# Shaping a minibinder against a Streptomyces GP-PDE domain

The starting design was a 63-residue minibinder that laid one of its strands against surface loops of the target, a GP-PDE domain-containing protein from Streptomyces.

Target sequence: MYGHRGARVEEPENTLRSFRRALALGADGIELDVRVSADGHLVIIHDAAVDRTTDGTGEIAALTLAEIQSLDAGSGERIPTFEEAMEVCAGLVQIEIKAPEAVEALAERDKRIPLPEGAVITSFSRTAVESSARLMPHVPRGLITHHPGDEMLEQALDLKATWVCPELKPELTRELVDRCHAASVEVDAWPAGDREKLLRFVEIGADAVTTDYPGRVREWLGEL

Starting binder: MTEEELREFIRRAQEVAKEKDAKYKLKLAKDGTYYAKLLRYNPKKGRYTFVMALDPEYFEGLR

Backbone model:
Amino acid sequence: MYGHRGARVEEPENTLRSFRRALALGADGIELDVRVSADGHLVIIHDAAVDRTTDGTGEIAALTLAEIQSLDAGSGERIPTFEEAMEVCAGLVQIEIKAPEAVEALAERDKRIPLPEGAVITSFSRTAVESSARLMPHVPRGLITHHPGDEMLEQALDLKATWVCPELKPELTRELVDRCHAASVEVDAWPAGDREKLLRFVEIGADAVTTDYPGRVREWLGEL
Amino acid sequence: MTEEELREFIRRAQEVAKEKDAKYKLKLAKDGTYYAKLLRYNPKKGRYTFVMALDPEYFEGLR
């Protein structure tokens, strides 16, 4: 079970506090989002702009690390660097790529400081997943999609991805998950925000879930 | 975002703000969707400071 941007409903998303909280609540790993600053630093943020999740304004790609970390990311937290996030995320980690340039930055860092053994690189962008396969062939990768189905599995196989991360749709069935498993592809399903959805994902045989509610999901899994 | 969706979003954001002992400010994103910023009074700074953001993805758990 992955904490989505940490414990997003309890703590400010994509902050060290959020990551620590999710792990304390019993998350097996963390899902986080990476982008690249104007001066080439990997930082942890979902949006291209800082406006929604900080007290500031502007595009990450137009701000230096110093400018980014001067902002309040919620309750006095800072936008983390990737390095700061890796120090806190001691277990499994899903590293979501929003823009392809972050793959190159991760690959350059990986040459100096290897990614954790439990790391998986994920994206909605086929280009980003393809680049990850080329630049970091030793790191497992996953395709995130809104559209579960046979095309999802075909695309994952073309990208040599061992994970798919489908949104809950009627097409996300036990039969589809069985086909993924037969092809050695694991399934991380989302959103796991309520008990009914969690039970559905267990019923279809999902290998992992991504949730904003790691404490609730841990409790509900204990009741099964 | 439809008028009904906005009313429901505001209602849910008000509930979360109350639960977190905060107030909210409604914001309009560039893509025409609404989000909310939660603020809490910080006695050490003598002003309201940013707590967290709420958006439709917050309530739906979308990636």

The binder's second and third strands met the target loops spanning D51 to T54 and A73 to S75. Binder D55 paired with target arginines, while the C-terminal R63 reached target E31, E96 and D188 on the strands of the domain.

Every structure and every gain or loss of binding described here was computed, and none was checked by experiment. Each mutant was made from the parent sequence, meaning the best design up to that point.

## The strands and the loops they meet

The first mutation, K37→L, replaced a second-strand lysine that hydrogen-bonded to the backbone of target D51 and T54. The mutant ranked far worse and was dropped. No reliable bound arrangement emerged, so one can only infer that a branched hydrocarbon was a poor substitute for lysine's slender, charged side chain.

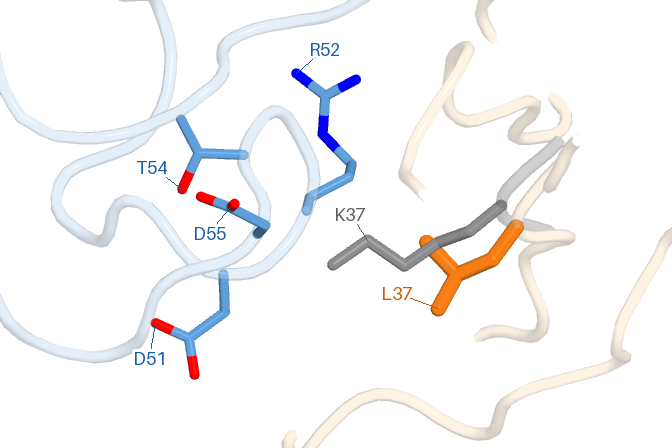
K37→L beside target D51, R52 and T54, with the old side chain in gray, the new one in orange and target residues in blue. Here and below, any dashes link polar atoms that lie close in one sampled model; the discussion ignores those that don't recur across predictions.

On the third strand, F50→K exchanged a ring that rested against target T53, T54, A73 and G74. This was predicted to weaken binding greatly, and F50 stayed. The binder could no longer be placed with confidence, perhaps because a flexible, charged chain cannot cover these small residues as a flat ring does.

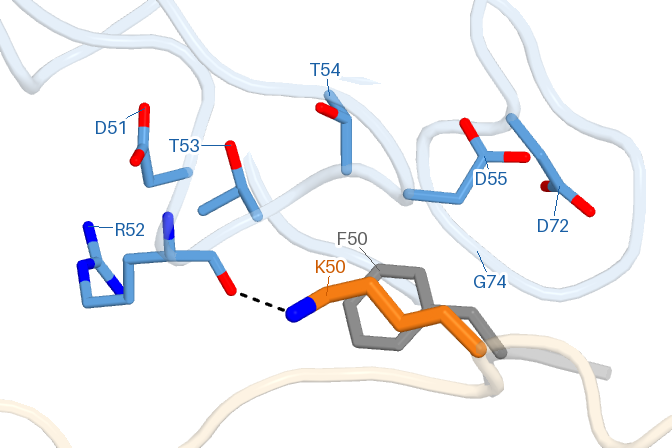
F50→K near target T53, T54 and G74.

Next door, V51→Y enlarged a residue that only grazed target P12, G74 and S75. The ranking was essentially unchanged, and valine was retained. Tyrosine brushed the same residues and target E10, apparently finding no surface to settle on.

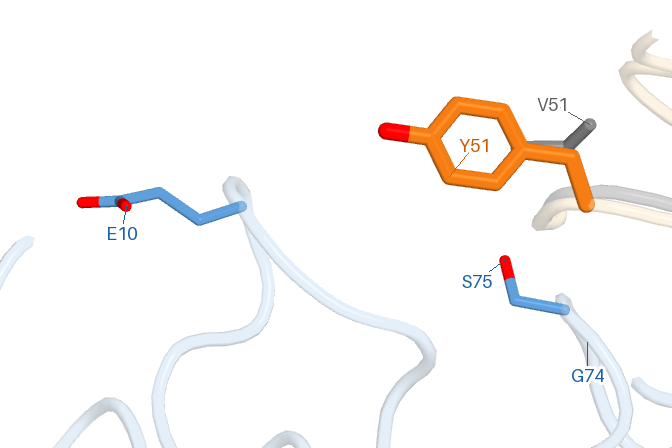
V51→Y beside target E10, G74 and S75.

Y35→E put an acid in place of a second-strand ring lying against target R52. The modelled interaction got weaker, so the mutation was discarded. Glutamate still touched that arginine, but binder D55 stopped packing against it, while binder A53 gained contact with target T53. An aromatic face may support this arginine better than an added negative charge does.

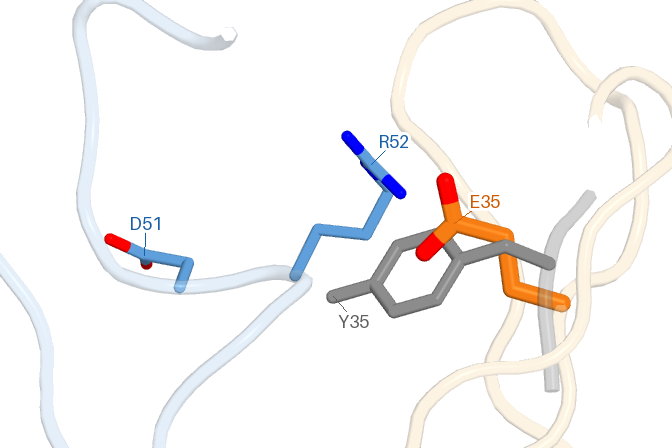
Y35→E with target D51 and R52.

## The C-terminal loop

L62→Y altered the residue beside the terminal arginine, a leucine in contact with target W190. The mutant ranked better and became the parent sequence. Tyrosine kept that contact, and its ring plausibly suited the tryptophan better. Elsewhere, binder K20 gained a hydrogen bond to the backbone of target E10 and binder M52 settled against target P12, although binder D55 lost its packing with target R52.

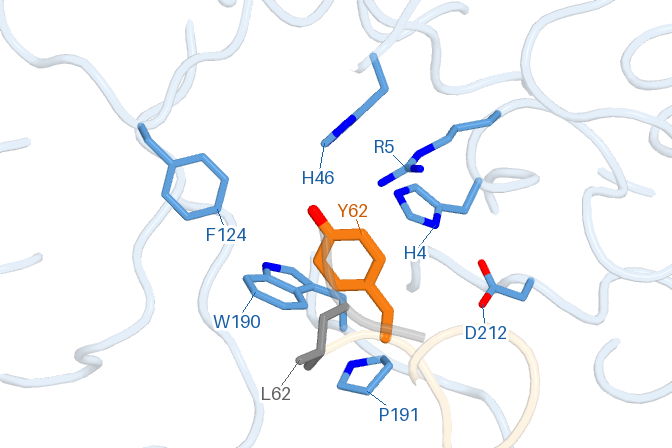
L62→Y among target H4, W190, P191 and D212.

## Along the second and third strands

F50→P removed the ring covering target T53, T54, A73 and G74, at a position whose backbone bonded to target S75. It was expected to hurt binding and was not kept. The backbone bond survived, but proline lay against target D55, D72 and G74, and binder M52 left target P12. A new salt bridge from binder R47 to target D55 seemingly could not make up for the missing ring.

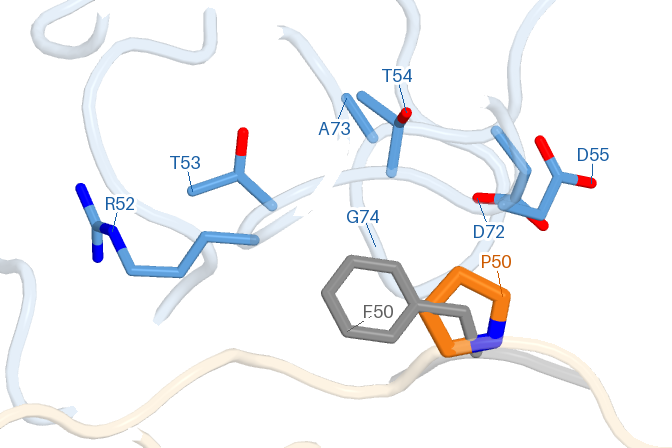
F50→P near target T53, T54, D55, D72 and G74.

K37→R changed the side chain donating hydrogen bonds to the backbone of target D51 and T54. It was predicted to diminish binding sharply, and lysine remained. Arginine made the same bonds, and only the contact between binder M52 and target P12 disappeared. The contacts do not explain so large a penalty, though the broader guanidinium group may fit less comfortably.

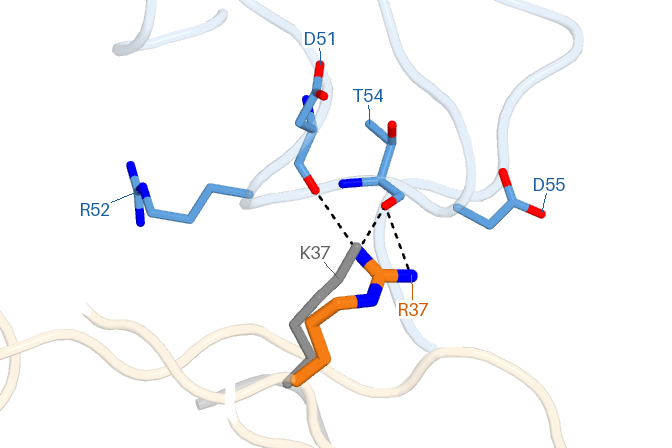
K37→R beside target D51, R52 and T54.

Farther along that strand, R40→K shortened a residue that skimmed target S75. Predicted binding hardly moved, and the parent sequence stood. Lysine made no lasting contact, consistent with a position at the margin of the interface.

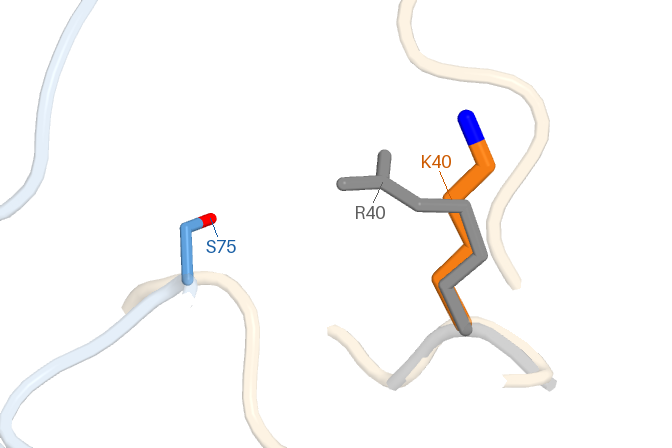
R40→K with target S75.

K37→W placed a large ring where lysine had bonded to the backbone of target D51 and T54. This mutant ranked worse and was set aside. Tryptophan instead bonded to the backbone of target R52 and leaned on target T54. Binder K20 switched its bond from target E10 to V9, and binder M52 lost target P12, suggesting that the bulk disturbed the wider fit.

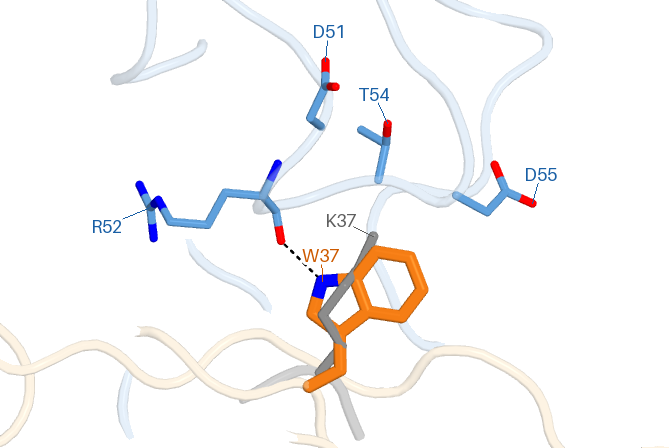
K37→W near target D51, R52 and T54.

V51→Y was then made in the Y62 background, where the backbone of V51 hydrogen-bonded to target S75. Here the modelled interaction got weaker, and valine stayed. Tyrosine lost that bonding and made only glancing contacts, while binder K20 again shifted to target V9 and binder M52 left target P12. The earlier neutral mutation probably became costly because this parent sequence had more to lose.

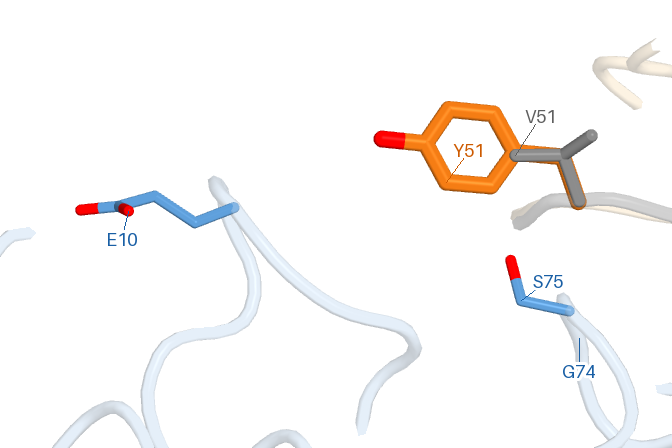
V51→Y with target E10, G74 and S75.

## Around target R52

A29→R lengthened a first-strand residue that had no persistent contact with the target. It was predicted to strengthen binding and joined Y62 in the parent sequence. The arginine sat close to target R52, a pairing of like charges that does not explain the gain. The benefit may have been indirect, since binder Y62 now packed against and hydrogen-bonded to target D212, and binder R63 touched target T210.

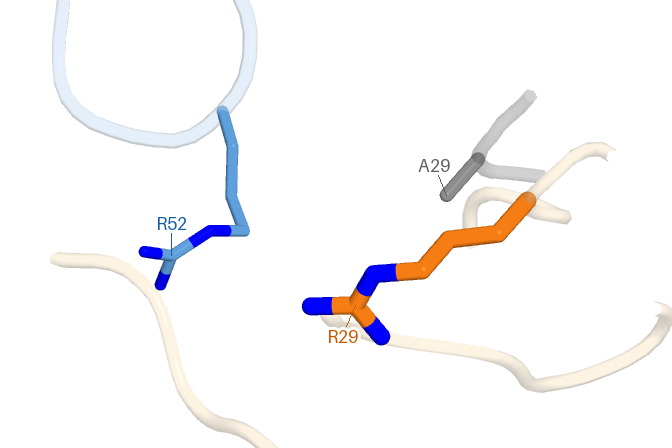
A29→R beside target R52.

With R29 in place, F50→P again removed the ring from target T53, T54, A73 and G74. The mutant ranked far worse and was rejected. Proline met target D55, D72 and G74 as before, but the binder shifted. Its Y58 engaged target V9, while its M52 lost target V9 and P12 and its Y62 lost target H4. Phenylalanine thus seemed to help position distant parts of the interface.

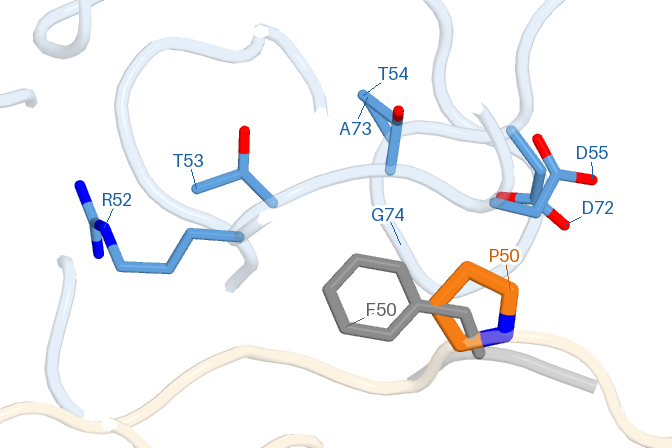
F50→P among target T53, T54, D55, D72, A73 and G74.

D55→N neutralized the binder aspartate that formed salt bridges with target R8 and R52 while lying near target E13. This was expected to hurt, and aspartate was kept. Asparagine offered only a hydrogen bond to target R52, and binder Y62 lost its packing with target H4, W190 and P191. Attraction to the arginines probably outweighed any repulsion from the glutamate.

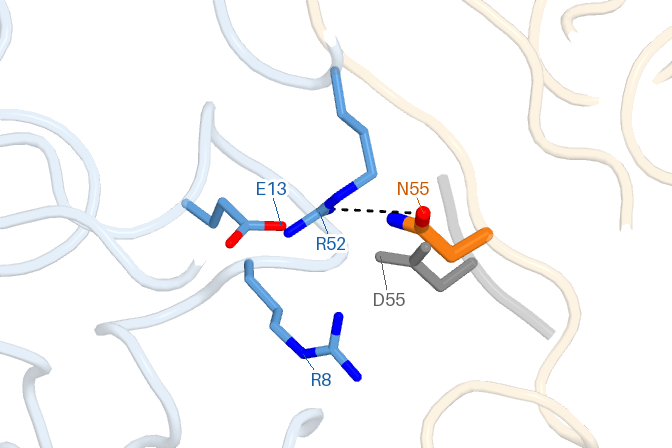
Binder D55→N with target R8, E13 and R52.

A53→V added bulk to a third-strand alanine touching target R52. The mutant ranked about level with the parent sequence and was not adopted. Valine held the same contact, and binder Y58 picked up target E167. There appeared to be room for branching, but little to gain from it.

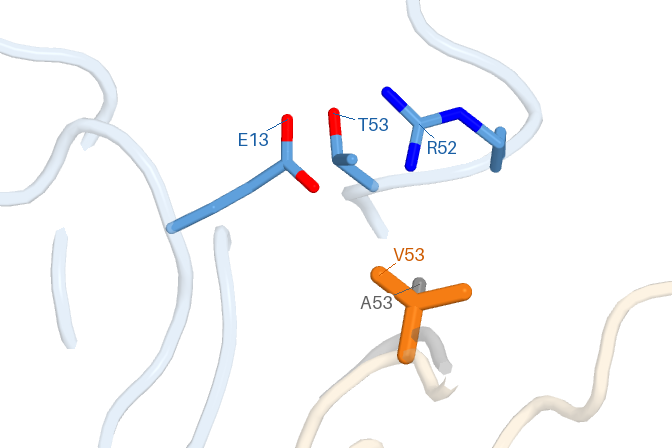
A53→V near target E13, R52 and T53.

## Beside target R8 and V9

In the first helix, R12→K replaced an arginine in fleeting contact with target Y213. The mutation was predicted to boost binding and was carried forward. Lysine only brushed target V9 and Y213, so the contacts offer no clear reason for the improvement.

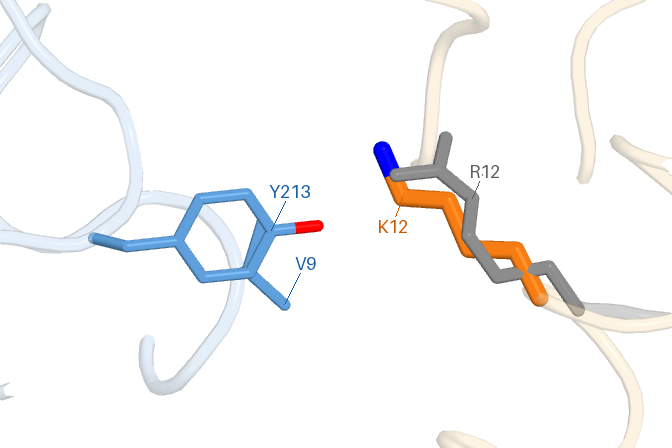
R12→K beside target V9 and Y213.

D55→P put a rigid ring in place of the binder aspartate, which now lay against target R8 and formed salt bridges with target R8 and R52. The modelled interaction got much weaker, and the mutant was dropped. Proline scarcely reached either arginine. Binder M52 lost target V9 and E11, and binder E60 lost its backbone bond to target H146, although binder Y58 gained target V9. Restricting the loop probably compounded the loss of charge.

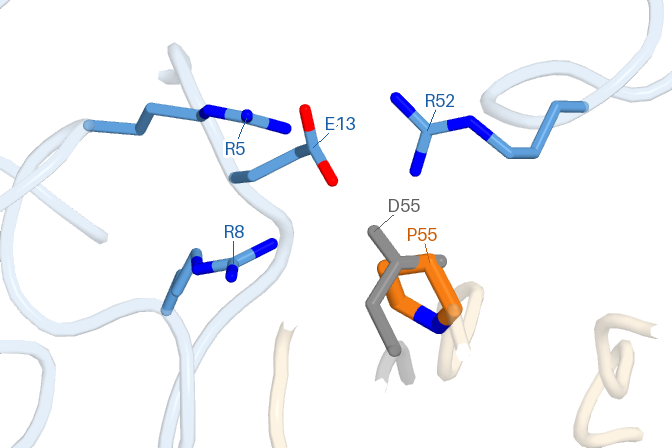
Binder D55→P near target R5, R8, E13 and R52.

## The whole interface

The best design combined R12→K, A29→R and L62→Y. It ranked far better than the starting design, and its interface was predicted with confidence.

Final binder: MTEEELREFIRKAQEVAKEKDAKYKLKLRKDGTYYAKLLRYNPKKGRYTFVMALDPEYFEGYR

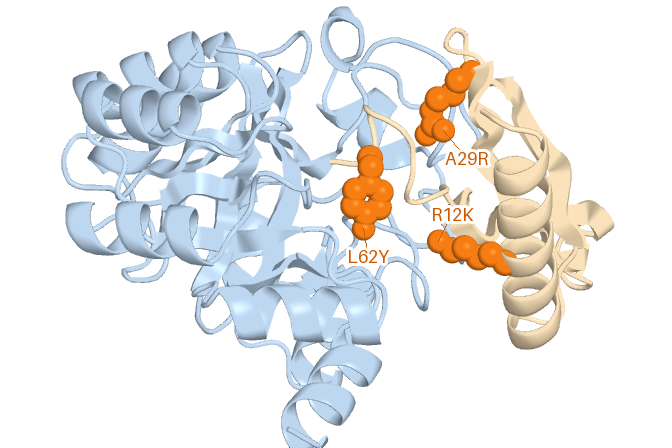
The final complex, with the target in pale blue, the binder in pale orange and the changed side chains K12, R29 and Y62 as orange spheres.

The predictions favored a binder that held the target's loops through a few closely matched side chains. Position 37 needed lysine for the backbone of target D51 and T54, with even arginine faring poorly. Position 50 favored a phenylalanine ring across target T53, T54, A73 and G74. Tyrosine suited position 35 against target R52, and negatively charged aspartate suited position 55 between target R8 and R52. At the C terminus, tyrosine was preferred to leucine at position 62, beside target W190 and D212. Binder R63 engaged target E96 and D188, although no mutant tested its importance.

The predictions also favored lysine at 12 and arginine at 29, for less evident reasons, and were indifferent to conservative changes at 40 and 53. They argued against replacing K37, placing proline at 50 or 55, trading the rings at 35 and 50 for charged side chains, neutralizing binder D55, and introducing tyrosine at 51 once that backbone had paired with target S75.